The target is Skp, the periplasmic chaperone for outer membrane proteins, from Allisonella.

Target sequence: MKQPMWKKLACMGLIVTAAIVSGCGSGEKVAVVNYQTIAMKSPKVKAIEAQIETKNNEIASRLEAAQKQGLSQDELQSKFAEAQQEQAIFMQSKQNQVESMVSAQCQKIAKDKGYTIVLRNGMVPYGATDITDEVIAGLNQGSSSSETK

Starting minibinder sequence: EVTIDDITYVYDENGNLLFKKIKISYPPKKPPKSEEDRLEAIKEIAKELLKKYGINPYLVDEASYDEKTGKMYLDVIVLDFNINAYPQ

In silico complex, binder last:
Amino acid sequence: MKQPMWKKLACMGLIVTAAIVSGCGSGEKVAVVNYQTIAMKSPKVKAIEAQIETKNNEIASRLEAAQKQGLSQDELQSKFAEAQQEQAIFMQSKQNQVESMVSAQCQKIAKDKGYTIVLRNGMVPYGATDITDEVIAGLNQGSSSSETK
Amino acid sequence: EVTIDDITYVYDENGNLLFKKIKISYPPKKPPKSEEDRLEAIKEIAKELLKKYGINPYLVDEASYDEKTGKMYLDVIVLDFNINAYPQ
Repeated sequence: MKQPMWKKLACMGLIVTAAIVSGCGSGEKVAVVNYQTIAMKSPKVKAIEAQIETKNNEIASRLEAAQKQGLSQDELQSKFAEAQQEQAIFMQSKQNQVESMVSAQCQKIAKDKGYTIVLRNGMVPYGATDITDEVIAGLNQGSSSSETK
Repeated sequence: EVTIDDITYVYDENGNLLFKKIKISYPPKKPPKSEEDRLEAIKEIAKELLKKYGINPYLVDEASYDEKTGKMYLDVIVLDFNINAYPQ
């Protein structure tokens, strides 16, 4: 009774060989990329996102100074509206920059390896090929955490 | 049938085109209830995008299913494609 457990391990090994069809599913080659992992591991993406934080701090400092100037309530409301617009425009510009950079790497990898489409994480949980580390390496050439050992 | 519902052109601060965002819709035969159903629908969308519009595989930004319309909606980021091959 106690001997069959060792043979169960051998059977599991045989099942894994069927997974070789990951690139040969029903007429598709699908990759996934995890944006949050890129944001955590890519120094270039981190630097862009840090620019948003720096801008937010600059805007907050200007609003604080304006509140001390004795401006009318209408003038303060106008300054808050301008600050919100400035923040939104800057954040959108930086997010667009990141999307452009990531999409360029996804396109390169998809073209090189024949992926039909690249999906952002959180859309469909499945066993498609994860190319996140390859994207990070392409973004950061020589600066990735995998290179610093 | 894949339909392009909207094309948004995204530029940098200097007016250079960065990418295009395409909103597409696709009416699956049935609501996608499993991971296999969703993957199959996405594969078909990708095939039709390439065949019908010459769009290469790019980053899909969002995918959702709307029960009221019976359609999947995807935002696709495209760095290059031939939009002039189709009526605008």

Nothing here is measured; every structure and every effect on binding is predicted.

The first mutant carries L39V, in the binder's first helix, and is expected to make no real difference against the starting design. Leu39 rests on the target's Val30, while the shorter valine meets the target's Pro125 instead. One nonpolar contact seems to stand in for another. The starting design remains the template, the best design so far and the basis of each new mutant.

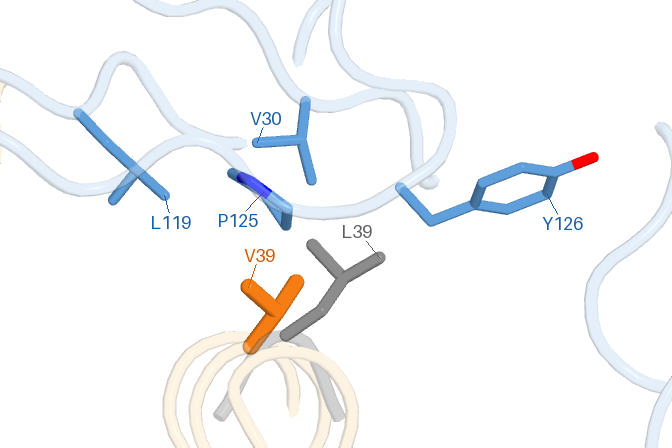
L39V with the old side chain in gray, the new one in orange, and target residues Val30, Leu119, Pro125 and Tyr126 in blue. In every panel, a dashed line is a polar contact in that particular model; the discussion ignores those that don't recur across predictions.

E62W, in the binder's third strand, is expected neither to help nor to hurt. Glu62 only grazes the target's Met123, and the tryptophan does no more than brush the target's Arg120. The large ring apparently finds little surface to cover from here, and it is not kept.

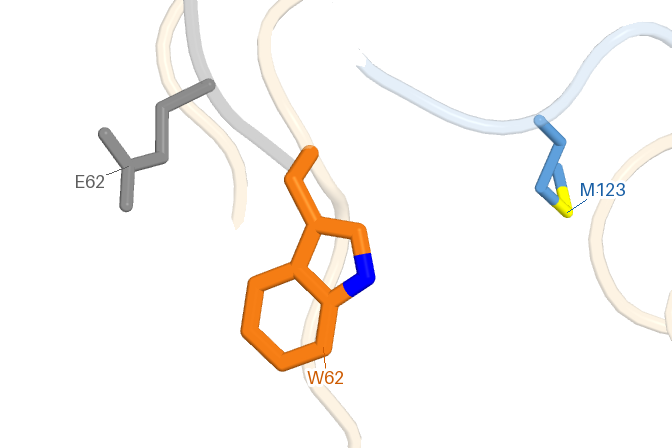
E62W beside the target's Met123.

For L59Y, in the same strand, predicted binding stays about level. Leu59 lies against the target's Val118 and Arg120. Tyrosine keeps Arg120 and exchanges Val118 for the target's Tyr35 and Cys106. The longer reach brings no clear benefit, so the template keeps leucine.

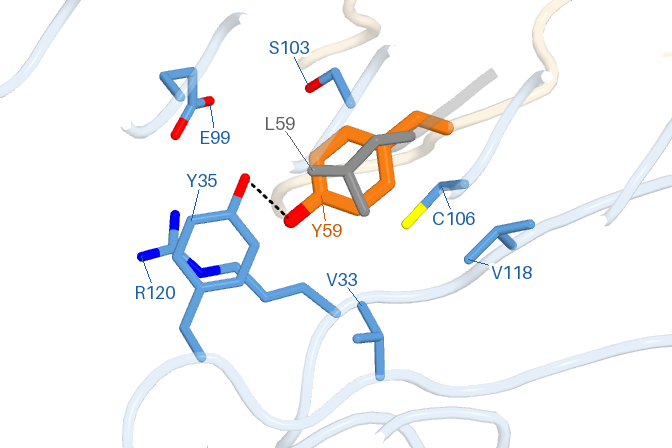
L59Y among target residues including Tyr35, Cys106, Val118 and Arg120.

The replacement E62G is expected to be neutral. Glycine, like the glutamate before it, makes only glancing contact with the target's Met123. Since neither enlarging nor removing this side chain matters much, it probably contributes little to the interface. Glu62 stays.

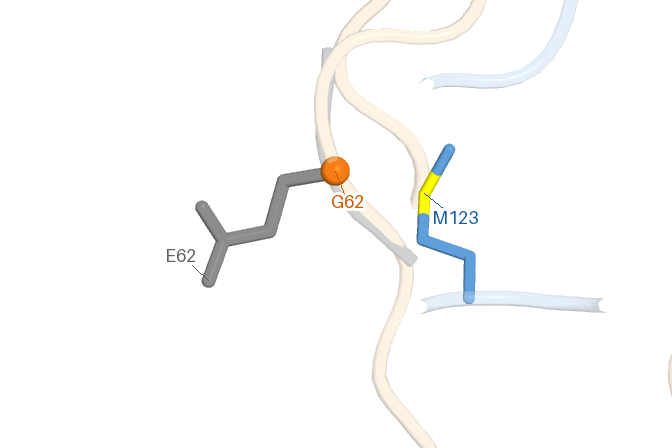
E62G near the target's Met123, with the old binder laid onto the new pose.

With L59F, no appreciable change in binding is expected. The binder shifts, and residue 59 goes from leaning on the target's Val118 and Arg120 to forming backbone hydrogen bonds with them, while packing against the target's Ile117 and Leu119. The binder's Val60 has that role in the template, which suggests that the strand slides into a different but comparable register. The template is unchanged.

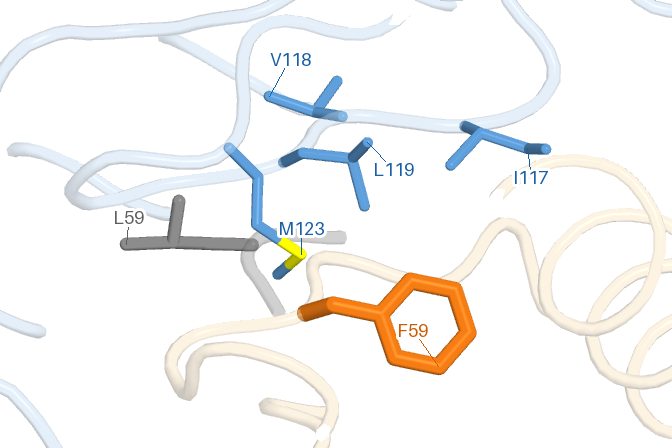
L59F with the target's Ile117, Val118, Leu119 and Met123, the old binder superimposed on the new pose.

The L59W mutant is predicted to bind about as well as the template. Tryptophan gives up leucine's contact with the target's Val118, retains Arg120, and spreads over Val33, Tyr35, Val102, Ser103 and Cys106. The binder's Lys21 also gains a salt bridge to the target's Glu99. The contacts do not explain why this broader footprint yields nothing, and the replacement is set aside.

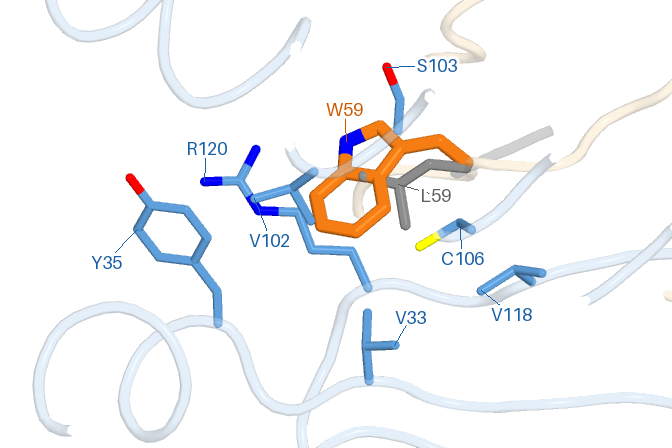
L59W amid the target's Val33, Tyr35, Val102, Ser103, Cys106, Val118 and Arg120.

D61L, also in the third strand, is expected to help. Asp61 forms a salt bridge with the target's Arg120, but it also sits close to the target's negatively charged Glu99. Leucine packs against Arg120 and makes a backbone hydrogen bond to it. Elsewhere, the binder's Tyr58 leaves the target's Gln107 and gains a backbone hydrogen bond with Thr116, and the binder's Ile77 reaches the target's Ser103. Relief of charge repulsion, together with longer strand pairing, plausibly outweighs the lost salt bridge. This mutant becomes the template.

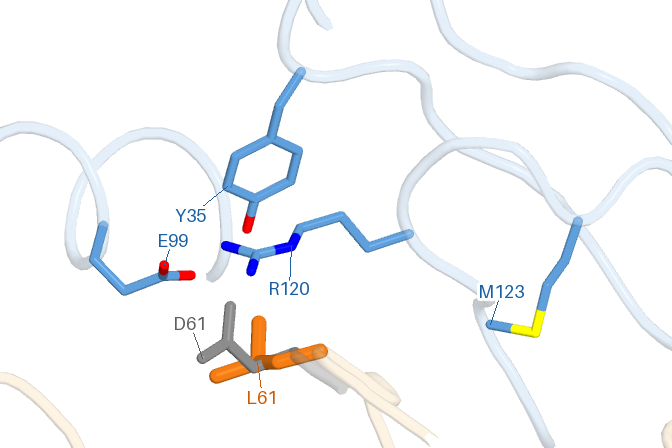
D61L with the target's Tyr35, Glu99, Arg120 and Met123.

A46Q, in the binder's first helix, is expected to leave binding much as it is in the new template. Alanine and glutamine both touch the target's Ile117. There seems to be room for the longer side chain, but its amide gains no partner, and Ala46 is retained.

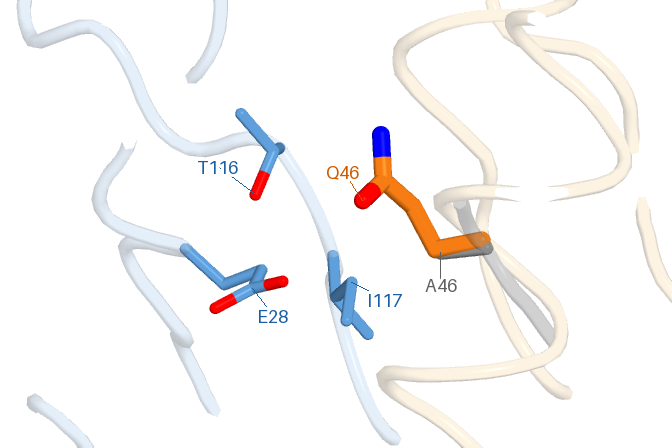
A46Q near the target's Glu28, Thr116 and Ile117.

In the binder's second strand, F19W is expected to hurt badly. Tryptophan lies on the same target helix residues as phenylalanine: Asn96, Glu99 and Ser100. However, the binder's Leu18 loses the target's Ser100, and the binder's Ile77 loses the target's Ser103. The bulkier ring may hold its neighbours away from the helix. The template keeps Phe19.

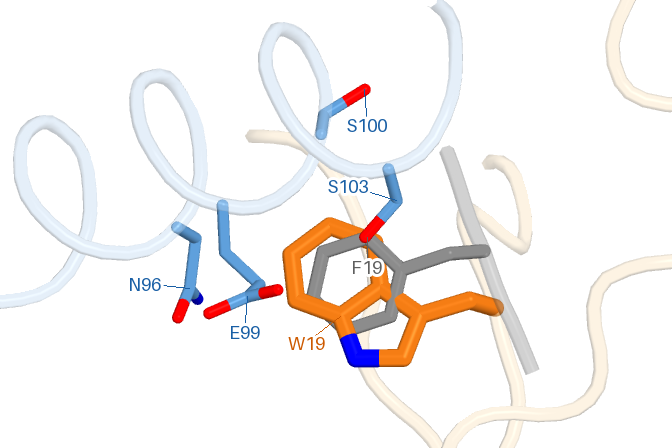
F19W against the target's Asn96, Glu99, Ser100 and Ser103.

One residue earlier, L18I is expected to hurt. Either side chain contacts the target's Asn96 and Ser100, but the binder settles differently. Its Val60 and Leu79 pick up the target's Met123 and Ala104, respectively, while the target's Thr116 loses both its contact with the binder's Pro57 and its backbone hydrogen bond with Tyr58. Isoleucine branches closer to the backbone, which may nudge the binder enough to fray the strand pairing. Leu18 stays.

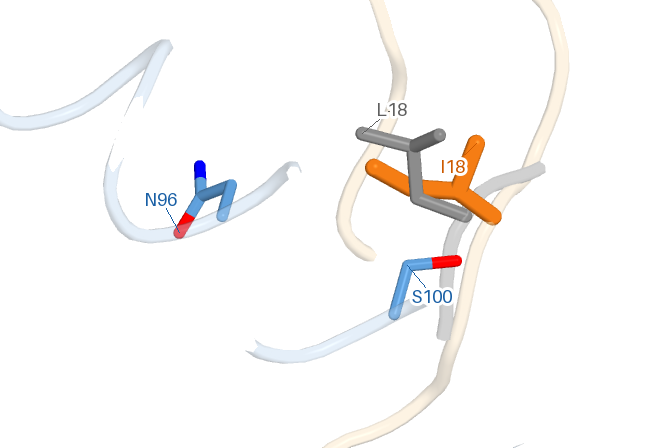
L18I by the target's Asn96 and Ser100, with the old binder overlaid on the new pose.

The mutant with I77H, in the binder's fourth strand, is predicted to bind less well than the template. Ile77 sits against the target's Glu99 and Ser103; histidine hydrogen-bonds to both and still packs against Glu99. The binder moves, bringing its Tyr58 onto the target's Gln107 and Lys111 and its Leu79 onto Ala104. Its Pro57 leaves the target's Ala110 and Thr116, and its Tyr58 loses the backbone bond to Thr116. The new polar bonds apparently fail to repay these losses, and histidine is dropped.

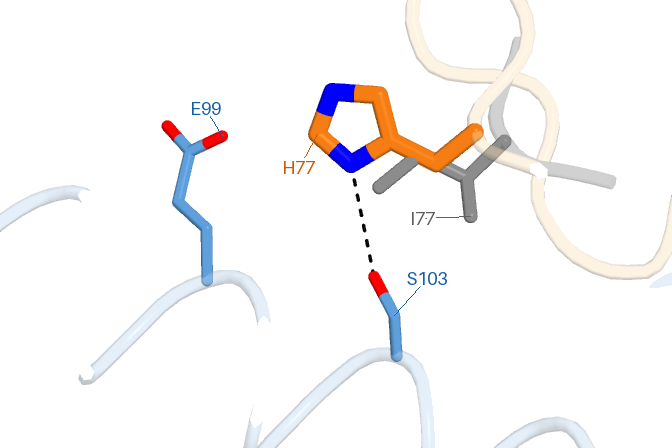
I77H facing the target's Glu99 and Ser103.

At the same position, I77M is expected to hurt. Methionine preserves isoleucine's contacts with the target's Glu99 and Ser103, yet the pose changes. The binder's Tyr58 now lies on the target's Gln107, Ala110 and Lys111 without its backbone bond to Thr116, and the binder's Pro57 again comes away from Ala110 and Thr116. Being nonpolar seems insufficient here, and isoleucine's stiffer, branched shape may matter. The template stands.

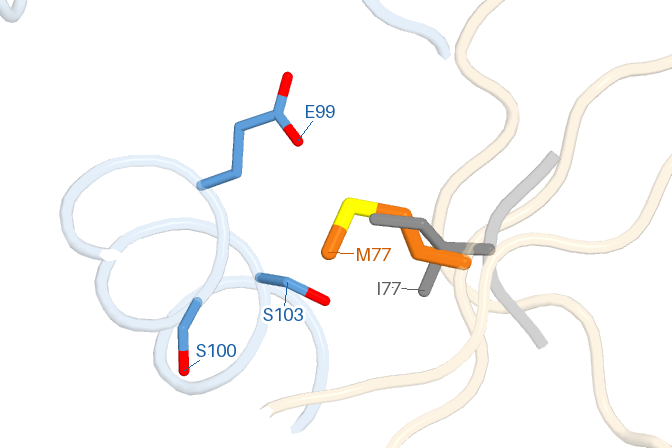
I77M with the target's Glu99, Ser100 and Ser103.

D80K reverses a charge in a binder loop and is expected to hurt severely. Asp80 only skims the target's Gln107, and lysine has no lasting contact with the target. As the binder repositions, its Leu59 gains the target's Tyr35, but its Pro57 and Tyr58 lose their links to the target's Thr116. The contacts of residue 80 do not explain so large an effect; perhaps aspartate helps shape the loop. Asp80 is kept.

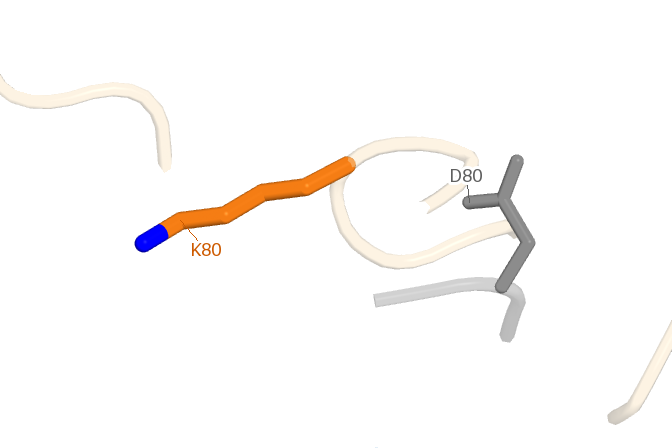
D80K with the old binder laid onto the new pose and no target residue near enough to draw.

For I77T, the expectation is weaker binding. Threonine hydrogen-bonds to the target's Glu99 but lacks isoleucine's packing against Glu99 and Ser103. The binder's Pro57 and Tyr58 also let go of the target's Thr116. Threonine is branched like isoleucine, so together with histidine and methionine it suggests that this site favors shape, size and nonpolar character in combination. Ile77 remains.

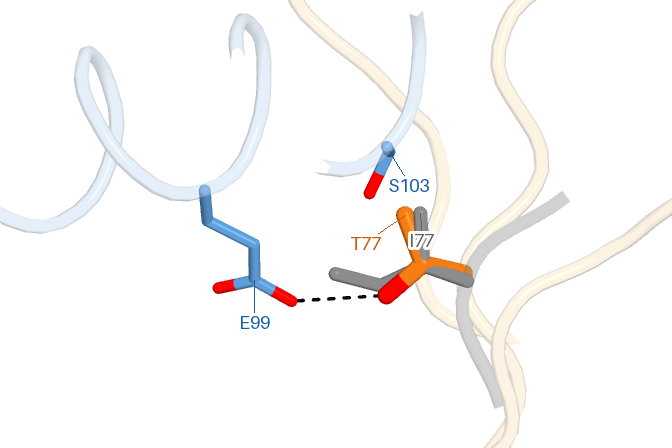
I77T beside the target's Glu99 and Ser103, the old binder superimposed on the new pose.

Back in the third strand, L59A is expected to have little effect. In the current template Leu59 contacts the target's Ser103 and Val118, which alanine scarcely reaches. The binder readjusts: its Pro57 trades the target's Ala110 and Thr116 for a backbone hydrogen bond with Val118, its Leu39 moves from the target's Pro125 to Val124, and its Glu35 meets Pro125. These gains may offset the losses. Leucine stays in the template.

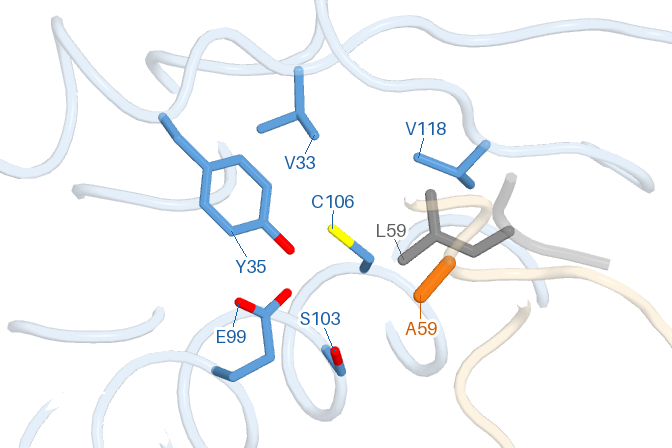
L59A among target residues including Tyr35, Ser103, Cys106 and Val118.

Y58F removes a hydroxyl from the third strand and is expected to help. Phenylalanine keeps tyrosine's backbone hydrogen bonds with the target's Thr116 and Val118 and adds packing against the target's Ile117. The less polar ring probably settles more readily on this hydrophobic side chain while leaving the strands paired. The replacement is carried forward.

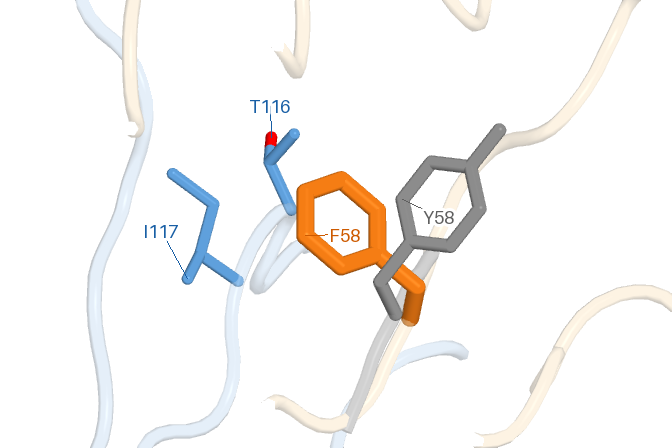
Y58F next to the target's Thr116 and Ile117.

The best design overall combines D61L and Y58F. It is predicted to bind far better than the starting design, and its interface is modelled with confidence.

Final sequence: EVTIDDITYVYDENGNLLFKKIKISYPPKKPPKSEEDRLEAIKEIAKELLKKYGINPFLVLEASYDEKTGKMYLDVIVLDFNINAYPQ

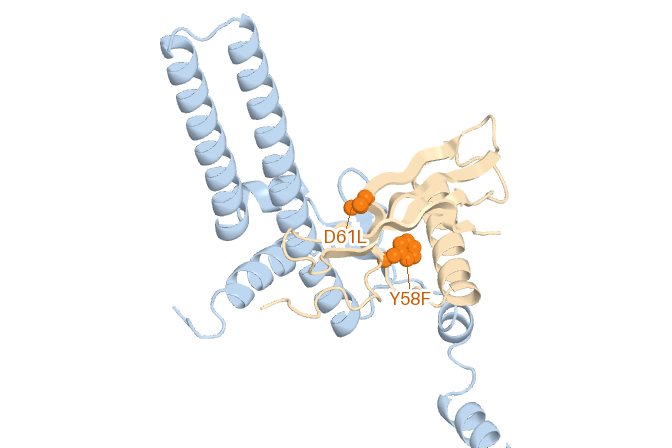
The final complex, with the target in pale blue, the binder in pale orange, and the side chains changed by D61L and Y58F as orange spheres.

For this target, the predictions favor a binder strand, residues 58 to 61, whose backbone pairs with the target from Thr116 to Arg120. They prefer phenylalanine to tyrosine at binder position 58, against the target's Ile117, and uncharged leucine to aspartate at 61, against the target's Arg120. The binder's nonpolar Leu39, Ile42, Ala46 and Val60 cover the target's Val30, Ile117, Leu119 and Pro125. Along the target helix from Asn96 to Gln107, the models favor closely fitting hydrophobic side chains, namely the binder's Leu18, Phe19 and Ile77, with Leu79 alongside. Binder positions 39, 46, 59 and 62 tolerate the replacements tried but gain nothing from them.

The predictions argue against aspartate at binder position 61 near the target's Glu99, tryptophan at 19, isoleucine at 18, lysine in place of Asp80, and histidine, methionine or threonine at 77. Most of the mutants expected to hurt lose the backbone bond between binder residue 58 and the target's Thr116, so preserving that pairing appears to be worth more than adding side-chain contacts elsewhere.